# Nanobody variants against isoleucyl-tRNA synthetase

Target, isoleucyl-tRNA synthetase (possibly a single domain): MSVVYVLERYAEDHNSIVAIFKYAPDVEDILNVTHLTDIDKIKDLIRNDNAHIGDSLWSLTEWTLW

Starting nanobody, numbered sequentially along the chain: EVQLVESGGGVVQPGGSLRLSCAASGFTISDYSMYWYRQAAGIERELIAAILIGGNEAYVDSVKGRFTISRDNSENTMYLQMNSLRAEDTGLYYCARLGVEVLDGLIVRPSPYSWGQGTLVTVSS

Backbone model:
Amino acid sequence: MSVVYVLERYAEDHNSIVAIFKYAPDVEDILNVTHLTDIDKIKDLIRNDNAHIGDSLWSLTEWTLW
Amino acid sequence: EVQLVESGGGVVQPGGSLRLSCAASGFTISDYSMYWYRQAAGIERELIAAILIGGNEAYVDSVKGRFTISRDNSENTMYLQMNSLRAEDTGLYYCARLGVEVLDGLIVRPSPYSWGQGTLVTVSS
């Protein structure tokens, strides 16, 4: 059993997995795998597990892999 | 050997300006995302600005419009131009390079961060 953290972007009629982390990502990790530039919004995403940033809803969720 | 050396700190009045430098050696600065942090007394180190590999800049709201991150690849140096300085900007400023490692298709972050010793900025009347 292992845990991963999945970063997803939801836009209009589709979602995409942007990155999968073996550890809980921080702001720097999200900056490096996205084109996001608003550090405070990224902090909101991490704190609340989701945030509207730009034109999309972003989510960060923990998945258990069996 | 990776080294980062911060400089350019000092004492300024509110409303003043400073330019901080982060001289890098042991790697090419344009190949990495680079970061500025500040640490006020008794507070955890705070990320305030980043310049990404693609050239995009990121800031916290408290410095947006006042601070500008940049780099000069010919001098292998990153800068932080700080304008309209406020008392709350007082602190020790650090630059950093972070590594990212992929293992089995997963993103892992190898520790440690590469840090400099910091440069002190004091904004006082």

All structures and outcomes here are computed predictions, and none has been checked by experiment.

## 1. Val108Leu + Arg109Leu

Consider Val108Leu + Arg109Leu, both in CDR3. Relative to the starting design, which is the first baseline, predicted affinity is lowered. In the baseline, Val108 rests against target Lys22, while Arg109 lies on target Tyr23 and forms salt bridges with Asp26 and Asp29. The variant cannot be placed reliably on the target. Losing a positive charge beside these aspartates is a plausible cause, though Leu108 may contribute.

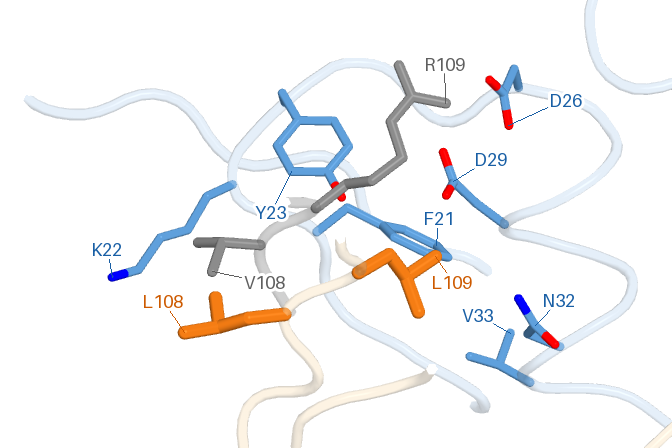
Val108Leu + Arg109Leu near target Lys22, Tyr23, Asp26 and Asp29, with old side chains gray, new ones orange and target residues blue. These views use one predicted model apiece and draw its polar contacts as dashes; the text counts only contacts that most of the models share.

## 2. Val100Gln

In terms of predicted binding, Val100Gln is neither a gain nor a loss. In CDR3, Val100 only grazes target Asn32, whereas the longer, polar glutamine hydrogen-bonds to target Tyr23 and Asp29. These bonds may merely repay the cost of stripping water from the polar groups. The baseline keeps valine.

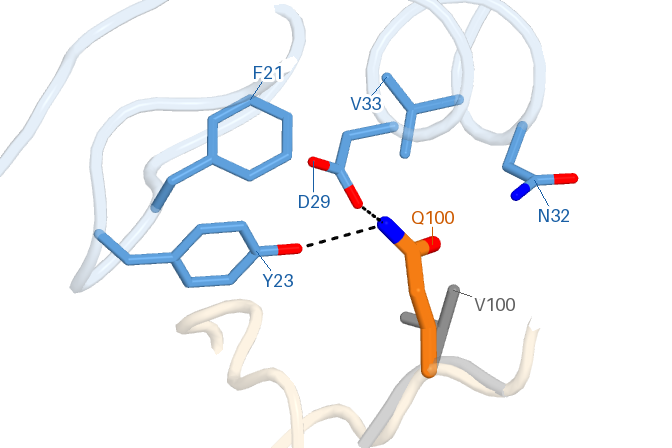
Val100Gln with target Tyr23, Asp29 and Asn32.

## 3. Asn56Thr

It seems that Asn56Thr is inconsequential for modelled binding. This CDR2 residue trades a glancing contact with target His35 for an equally faint one with Thr37. Neither side chain appears to do much in this setting, and the mutation is not kept.

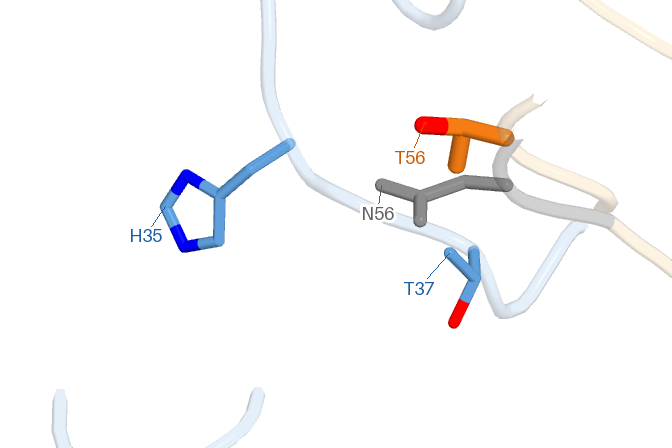
Asn56Thr with target His35 and Thr37.

## 4. Leu98Asn + Arg109Asp

Introduced into the baseline, Leu98Asn + Arg109Asp produces a predicted loss in binding. These CDR3 mutations replace the leucine that lies against target Glu28 and the arginine that pairs with target Asp26 and Asp29. No dependable pose emerges. An aspartate facing acidic residues would probably be repelled, although its effect cannot be separated from that of Asn98.

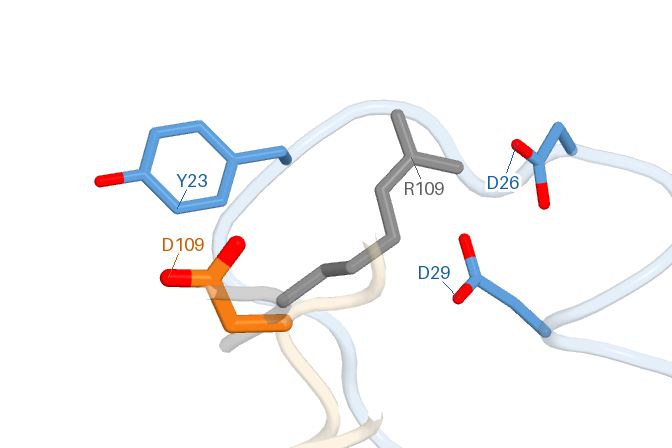
Arg109Asp with target Tyr23, Asp26 and Asp29.

## 5. Leu52Ile + Leu98Arg

In silico, the affinity of Leu52Ile + Leu98Arg improves greatly, and this design becomes the baseline. In CDR2, Ile52 packs against target Leu31 just as leucine does. The larger change is in CDR3: Leu98 offers target Glu28 only a nonpolar surface, but Arg98 forms salt bridges with Asp26, Glu28 and Asp29. A long, positively charged side chain suits this acidic cluster and is a likely explanation, but neither mutation is tested alone.

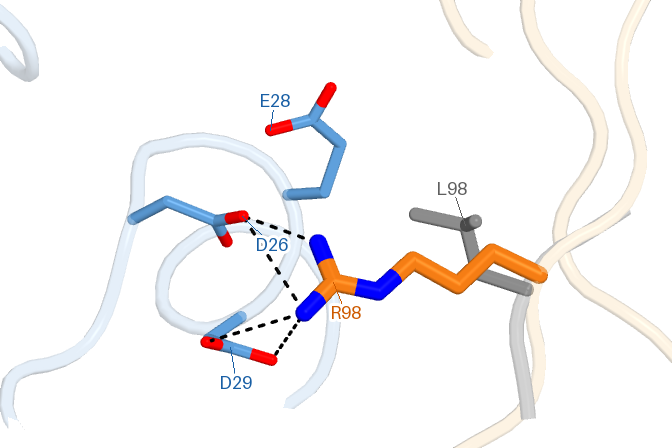
Leu98Arg with target Asp26, Glu28 and Asp29.

## 6. Ala58Asn + Ile107Trp

Consider Ala58Asn + Ile107Trp. Relative to the new baseline, predicted affinity is sharply lowered. Ala58 in CDR2 nestles among target Leu31, Thr37 and Ile39. Ile107 in CDR3 pairs its backbone with target Ile20 and Lys22, at the end of a strand, and packs against Phe21 and Tyr23. The variant has no trustworthy pose; both replacements are larger, so crowding at either site could be responsible.

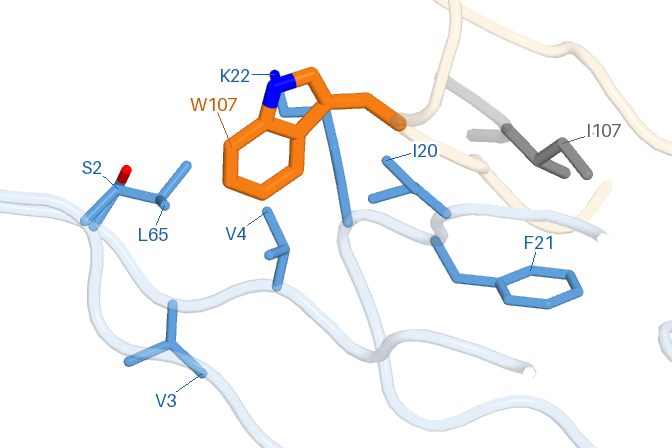
Ile107Trp laid onto the earlier design's pose, near target Val4, Ile20, Phe21 and Lys22.

## 7. Ala58Ile + Leu106Arg

In terms of predicted binding, Ala58Ile + Leu106Arg is a long step backward. Isoleucine brings a branched side chain to where alanine's methyl meets target Leu31, Thr37 and Ile39. In CDR3, arginine replaces a leucine that lies against target Ile20 and Lys22. The modelled complex is too uncertain to read, leaving both a clash at binder position 58 and repulsion from the target lysine as possibilities.

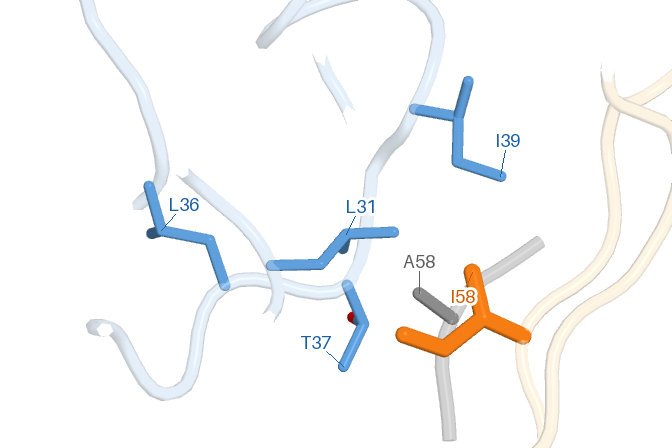
Ala58Ile with target Leu31, Thr37 and Ile39.

## 8. Glu57Asn + Tyr59Phe

Placed in the baseline, Glu57Asn + Tyr59Phe seems to make no difference to predicted binding. In CDR2, residue 57 only brushes target Thr37 before and after. Phe59 retains the hydrogen bonds to target Thr37 and Ile39, which run between backbones and need no tyrosine hydroxyl. Binder Asn56 picks up packing against target Thr37 without evident benefit, and the baseline stands.

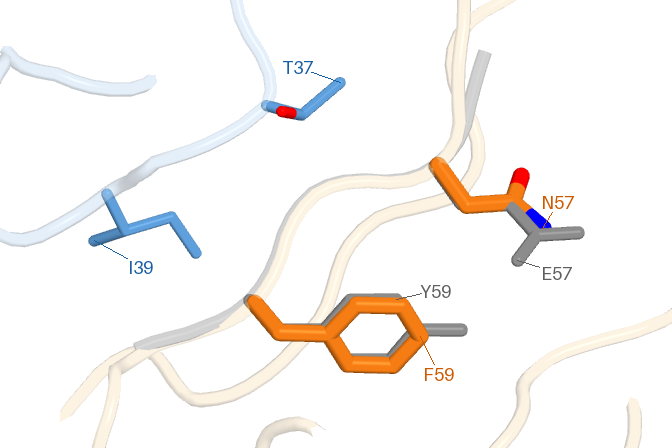
Glu57Asn + Tyr59Phe with target Thr37 and Ile39.

## 9. Tyr59Gln + Arg98Lys

Introducing Tyr59Gln + Arg98Lys produces a large loss in computed binding. Gln59 preserves the backbone bonds to target Thr37 and Ile39. Lys98 still pairs with target Asp26 and Asp29 but no longer with Glu28, while binder Tyr113 gains a hydrogen bond to target Asp26 and packing against Glu28. Lysine's compact amine may be a poor substitute for arginine's broad guanidinium group, though losing the aromatic ring at binder position 59 could also matter.

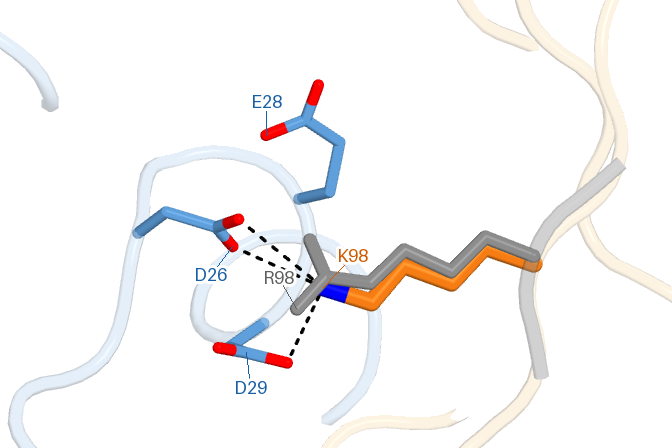
Arg98Lys with target Asp26, Glu28 and Asp29.

## 10. Ala58Thr

As far as binding goes, Ala58Thr is predicted to be strongly detrimental. Alanine fits against target Leu31, Thr37 and Ile39, whereas the threonine variant finds no convincing pose. Here the mutation stands alone, so the loss belongs to binder position 58. The likely reading is that this largely nonpolar niche has room for a methyl and little more, which also fits the asparagine and isoleucine designs.

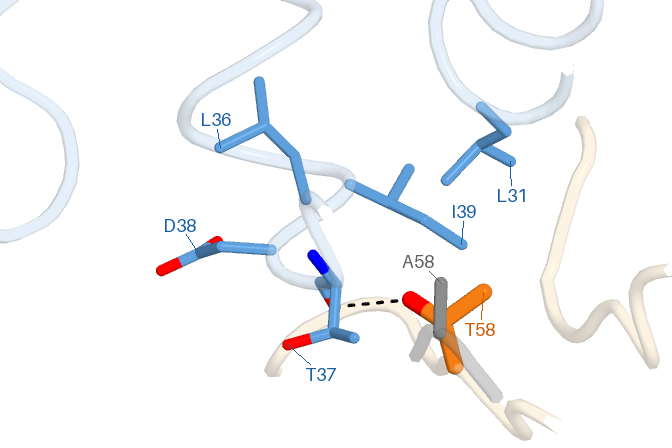
Ala58Thr with target Leu31, Leu36, Thr37 and Ile39.

## 11. Ala58Val + Ile107Trp

Consider Ala58Val + Ile107Trp. Expected affinity falls far below the baseline's, and the variant's contacts cannot be assigned with confidence. Valine resembles threonine in shape, so it probably crowds target Leu31, Thr37 and Ile39 despite being nonpolar. Tryptophan might disturb the backbone pairing with target Ile20 and Lys22, but it again accompanies a change at binder position 58, leaving its own cost unknown.

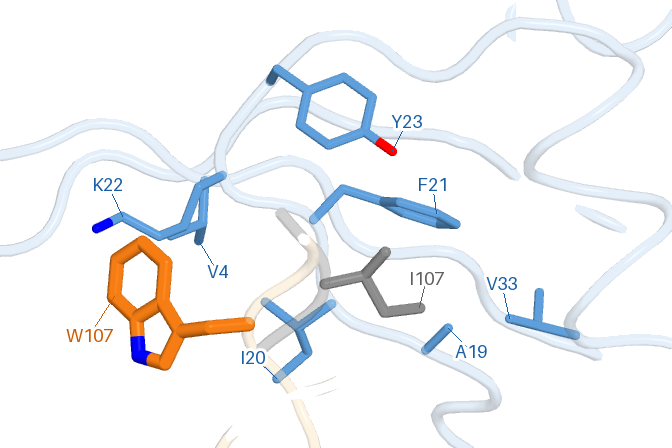
Ile107Trp laid onto the earlier design's pose, near target Ile20, Phe21, Lys22 and Tyr23.

## 12. Val100Gln + Ile107Val

In terms of predicted binding, Val100Gln + Ile107Val is an improvement, and both mutations enter the baseline. Val100 scarcely reaches target Asp29, while Gln100 hydrogen-bonds to it and packs against Asn32. The smaller Val107 keeps the backbone bonds to target Ile20 and Lys22 and the contacts with Phe21 and Tyr23. Since Val100Gln alone is neutral in design 2, the gain may come from Val107, from glutamine acting differently once binder Arg98 is present, or from both.

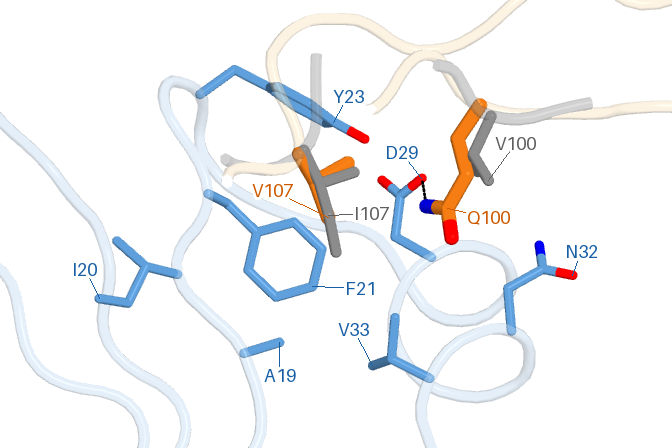
Val100Gln + Ile107Val with target Phe21, Tyr23, Asp29 and Asn32.

## 13. Tyr59Gln + Arg98Gln

It seems that Tyr59Gln + Arg98Gln is highly unfavorable to modelled binding. No reliable complex is obtained. Neutral glutamine cannot reproduce the salt bridges from Arg98 to target Asp26, Glu28 and Asp29, which suggests that charge matters here. However, Tyr59Gln is shared with design 9 and may contribute to both losses, even though that residue bonds to the target through its backbone.

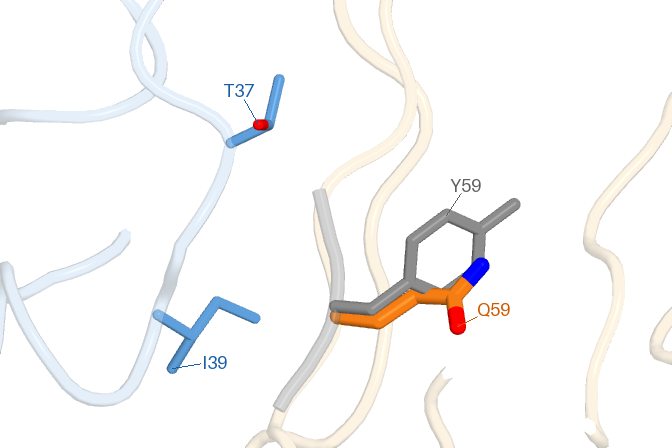
Tyr59Gln with target Thr37 and Ile39.

## 14. Ile52Leu + Ala58Tyr

Introduced into the baseline, Ile52Leu + Ala58Tyr produces a severe predicted loss in binding. The variant's position on the target is unresolved. Leucine at binder position 52 packs against target Leu31 in the starting design, so it can be accommodated. The stronger suspect is tyrosine, whose ring would have to fit beside target Leu31, Thr37 and Ile39, where even threonine is poorly tolerated.

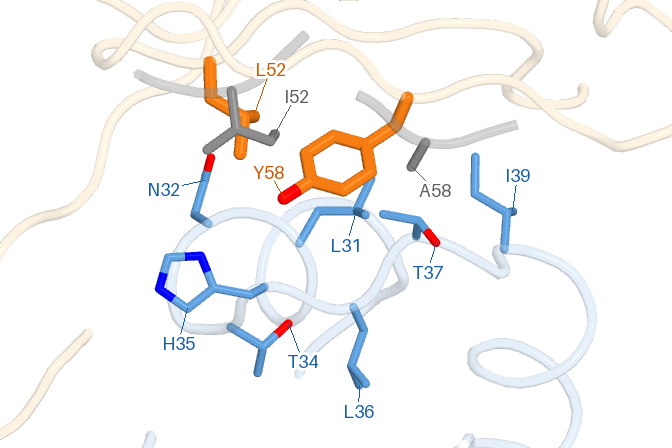
Ile52Leu + Ala58Tyr with target Leu31, Thr37 and Ile39.

## 15. Tyr35Asn + Arg98Lys

In silico, the affinity of Tyr35Asn + Arg98Lys declines steeply. Tyr35 in CDR1 lies against target Glu28 and hydrogen-bonds to Asn32 on the same helix, while the shorter asparagine hardly reaches Glu28. Lys98 still packs against target Glu28 but keeps a salt bridge only to Asp29. Binder Asn56 also loses its packing with target His35 and its bond to the Leu36 backbone. Both mutated sites give up contacts, so both may share in the loss.

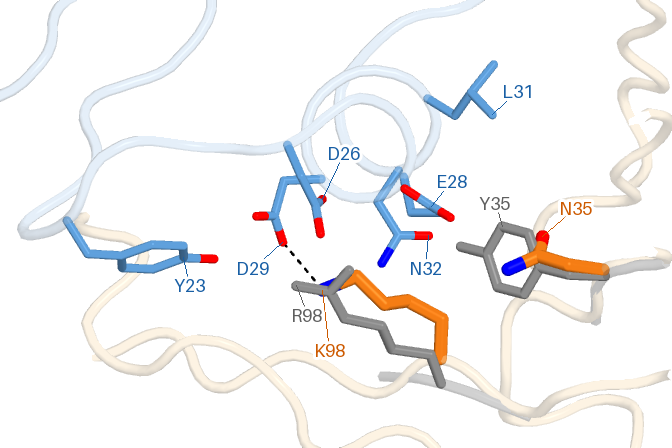
Tyr35Asn + Arg98Lys with target Asp26, Glu28, Asp29 and Asn32.

## 16. Ser33Leu + Gln100Arg

As far as predicted binding goes, Ser33Leu + Gln100Arg is very detrimental. In CDR1, serine's hydrogen bond to target Asn32 gives way to leucine packing against Leu31 and Asn32. Arg100 loses glutamine's bond to target Asp29 and only skims Asn32.

Elsewhere, binder Ile52 gains contact with target His35, but binder Tyr35 loses its bond to target Asn32, and binder Asn56 lets go of target His35 and Leu36. The added bulk may disrupt the polar network around target Asn32, with the new packing failing to compensate.

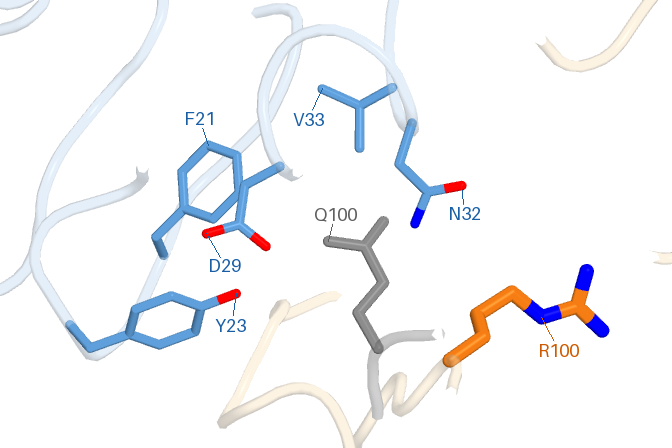
Gln100Arg with target Tyr23, Asp29 and Asn32.

## 17. Ala58Tyr + Arg109Leu

Consider Ala58Tyr + Arg109Leu. Relative to the baseline, computed affinity is greatly lowered, and no credible pose results. Arg109, salt-bridged in the starting design, makes only marginal contact with target Tyr23 in this baseline and appears to have little to lose. Crowding of target Leu31, Thr37 and Ile39 by tyrosine is the more probable cause, in line with the other replacements of binder Ala58.

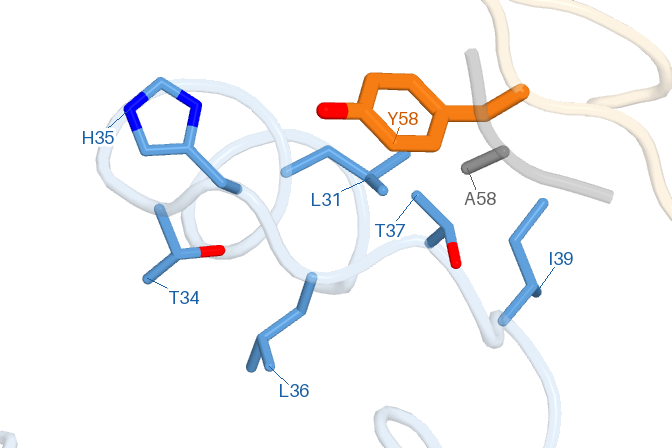
Ala58Tyr with target Leu31, Leu36, Thr37 and Ile39.

## 18. Arg98Tyr + Val107Phe

In terms of predicted binding, Arg98Tyr + Val107Phe is a major step backward. Tyr98 packs against target Glu28, Asp29 and Asn32 and hydrogen-bonds to Asp29, but forms no salt bridges. Phe107 contacts target Phe21 and Val33 while losing the backbone pairing with Ile20 and Lys22.

Binder Arg109 gains packing against target Tyr23, but binder Gln100 loses its hold on target Asp29 and Asn32, and binder Tyr113 its bond to target Glu28. The aromatic rings appear to rearrange CDR3 at the expense of its polar contacts.

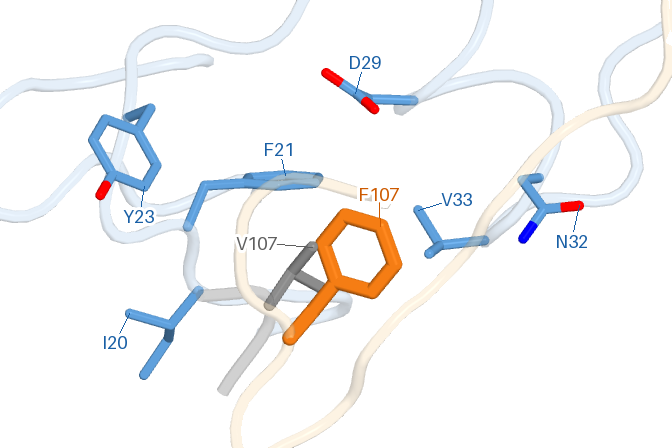
Val107Phe with target Ile20, Phe21, Tyr23 and Val33.

## 19. Pro110Arg

It seems that Pro110Arg is favorable to predicted binding, and it joins the baseline. Pro110 in CDR3 simply rests against target Tyr23. Arginine keeps that contact, hydrogen-bonds to the backbone of target Ala24 and forms salt bridges with Asp26 and Asp29. Binder Arg98 loses its packing and salt bridge with target Glu28, but another positive charge at the acidic cluster apparently outweighs that cost.

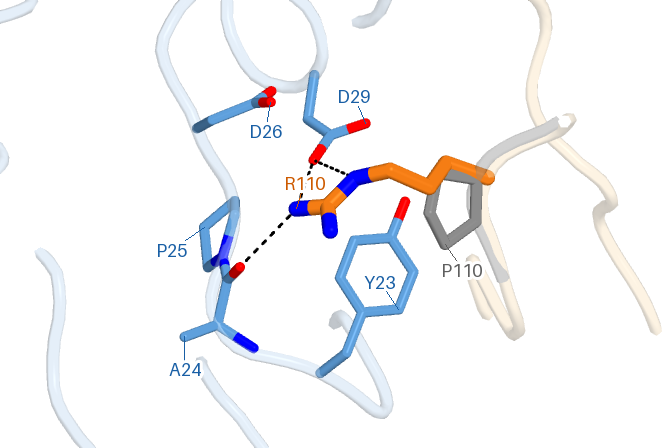
Pro110Arg with target Tyr23, Ala24, Asp26 and Asp29.

## The resulting design

Design 19 is the best overall, carrying Leu52Ile + Leu98Arg + Val100Gln + Ile107Val + Pro110Arg. Its predicted binding is far better than the starting design's, and its interface is modelled with confidence.

Final sequence: EVQLVESGGGVVQPGGSLRLSCAASGFTISDYSMYWYRQAAGIERELIAAIIIGGNEAYVDSVKGRFTISRDNSENTMYLQMNSLRAEDTGLYYCARRGQEVLDGLVVRRSPYSWGQGTLVTVSS

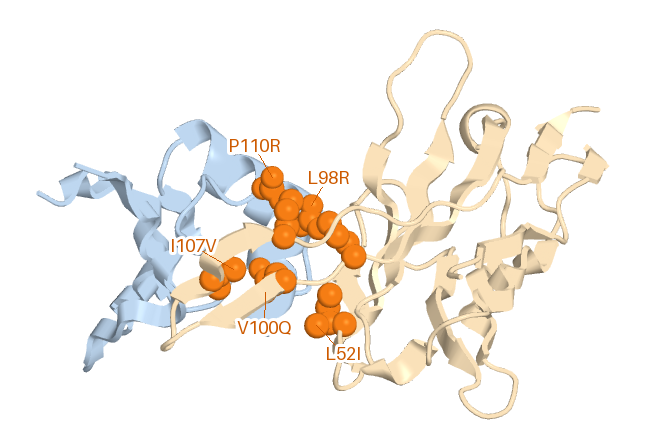
The whole final complex, with the target pale blue, the binder pale orange and side chains that differ from the start as orange spheres.

## What this target wants from a binder

The predictions favor arginines at binder positions 98 and 110, facing target Asp26 and Asp29. Placement seems to matter as well as charge: designs with lysine at 98 or arginine at 100 fare much worse, though each carries another mutation.

Along the target helix, they favor hydrogen-bonding side chains. Binder Ser33 and Tyr35 bond to target Asn32, binder Tyr37 and Tyr113 to target Glu28, and binder Gln100 to target Asp29. Nonpolar packing comes from binder Ile52 against target Leu31 and from framework Leu47 against target Val27 and Ile39.

Backbone pairing holds both flanks. Binder residue 107 pairs with target Ile20 and Lys22 and appears best as a compact aliphatic residue such as valine, between the nonpolar Leu106 and Val108 of CDR3. Binder residue 59, tyrosine or phenylalanine, pairs with target Thr37 and Ile39, while nearby framework Lys64 forms a salt bridge with target Asp38.

The predictions argue most consistently against enlarging binder Ala58. With less certainty, because the evidence comes from paired mutations, they also disfavor aromatic bulk at binder position 107, replacing Arg98, and removing the hydrogen bonds of Ser33 and Tyr35.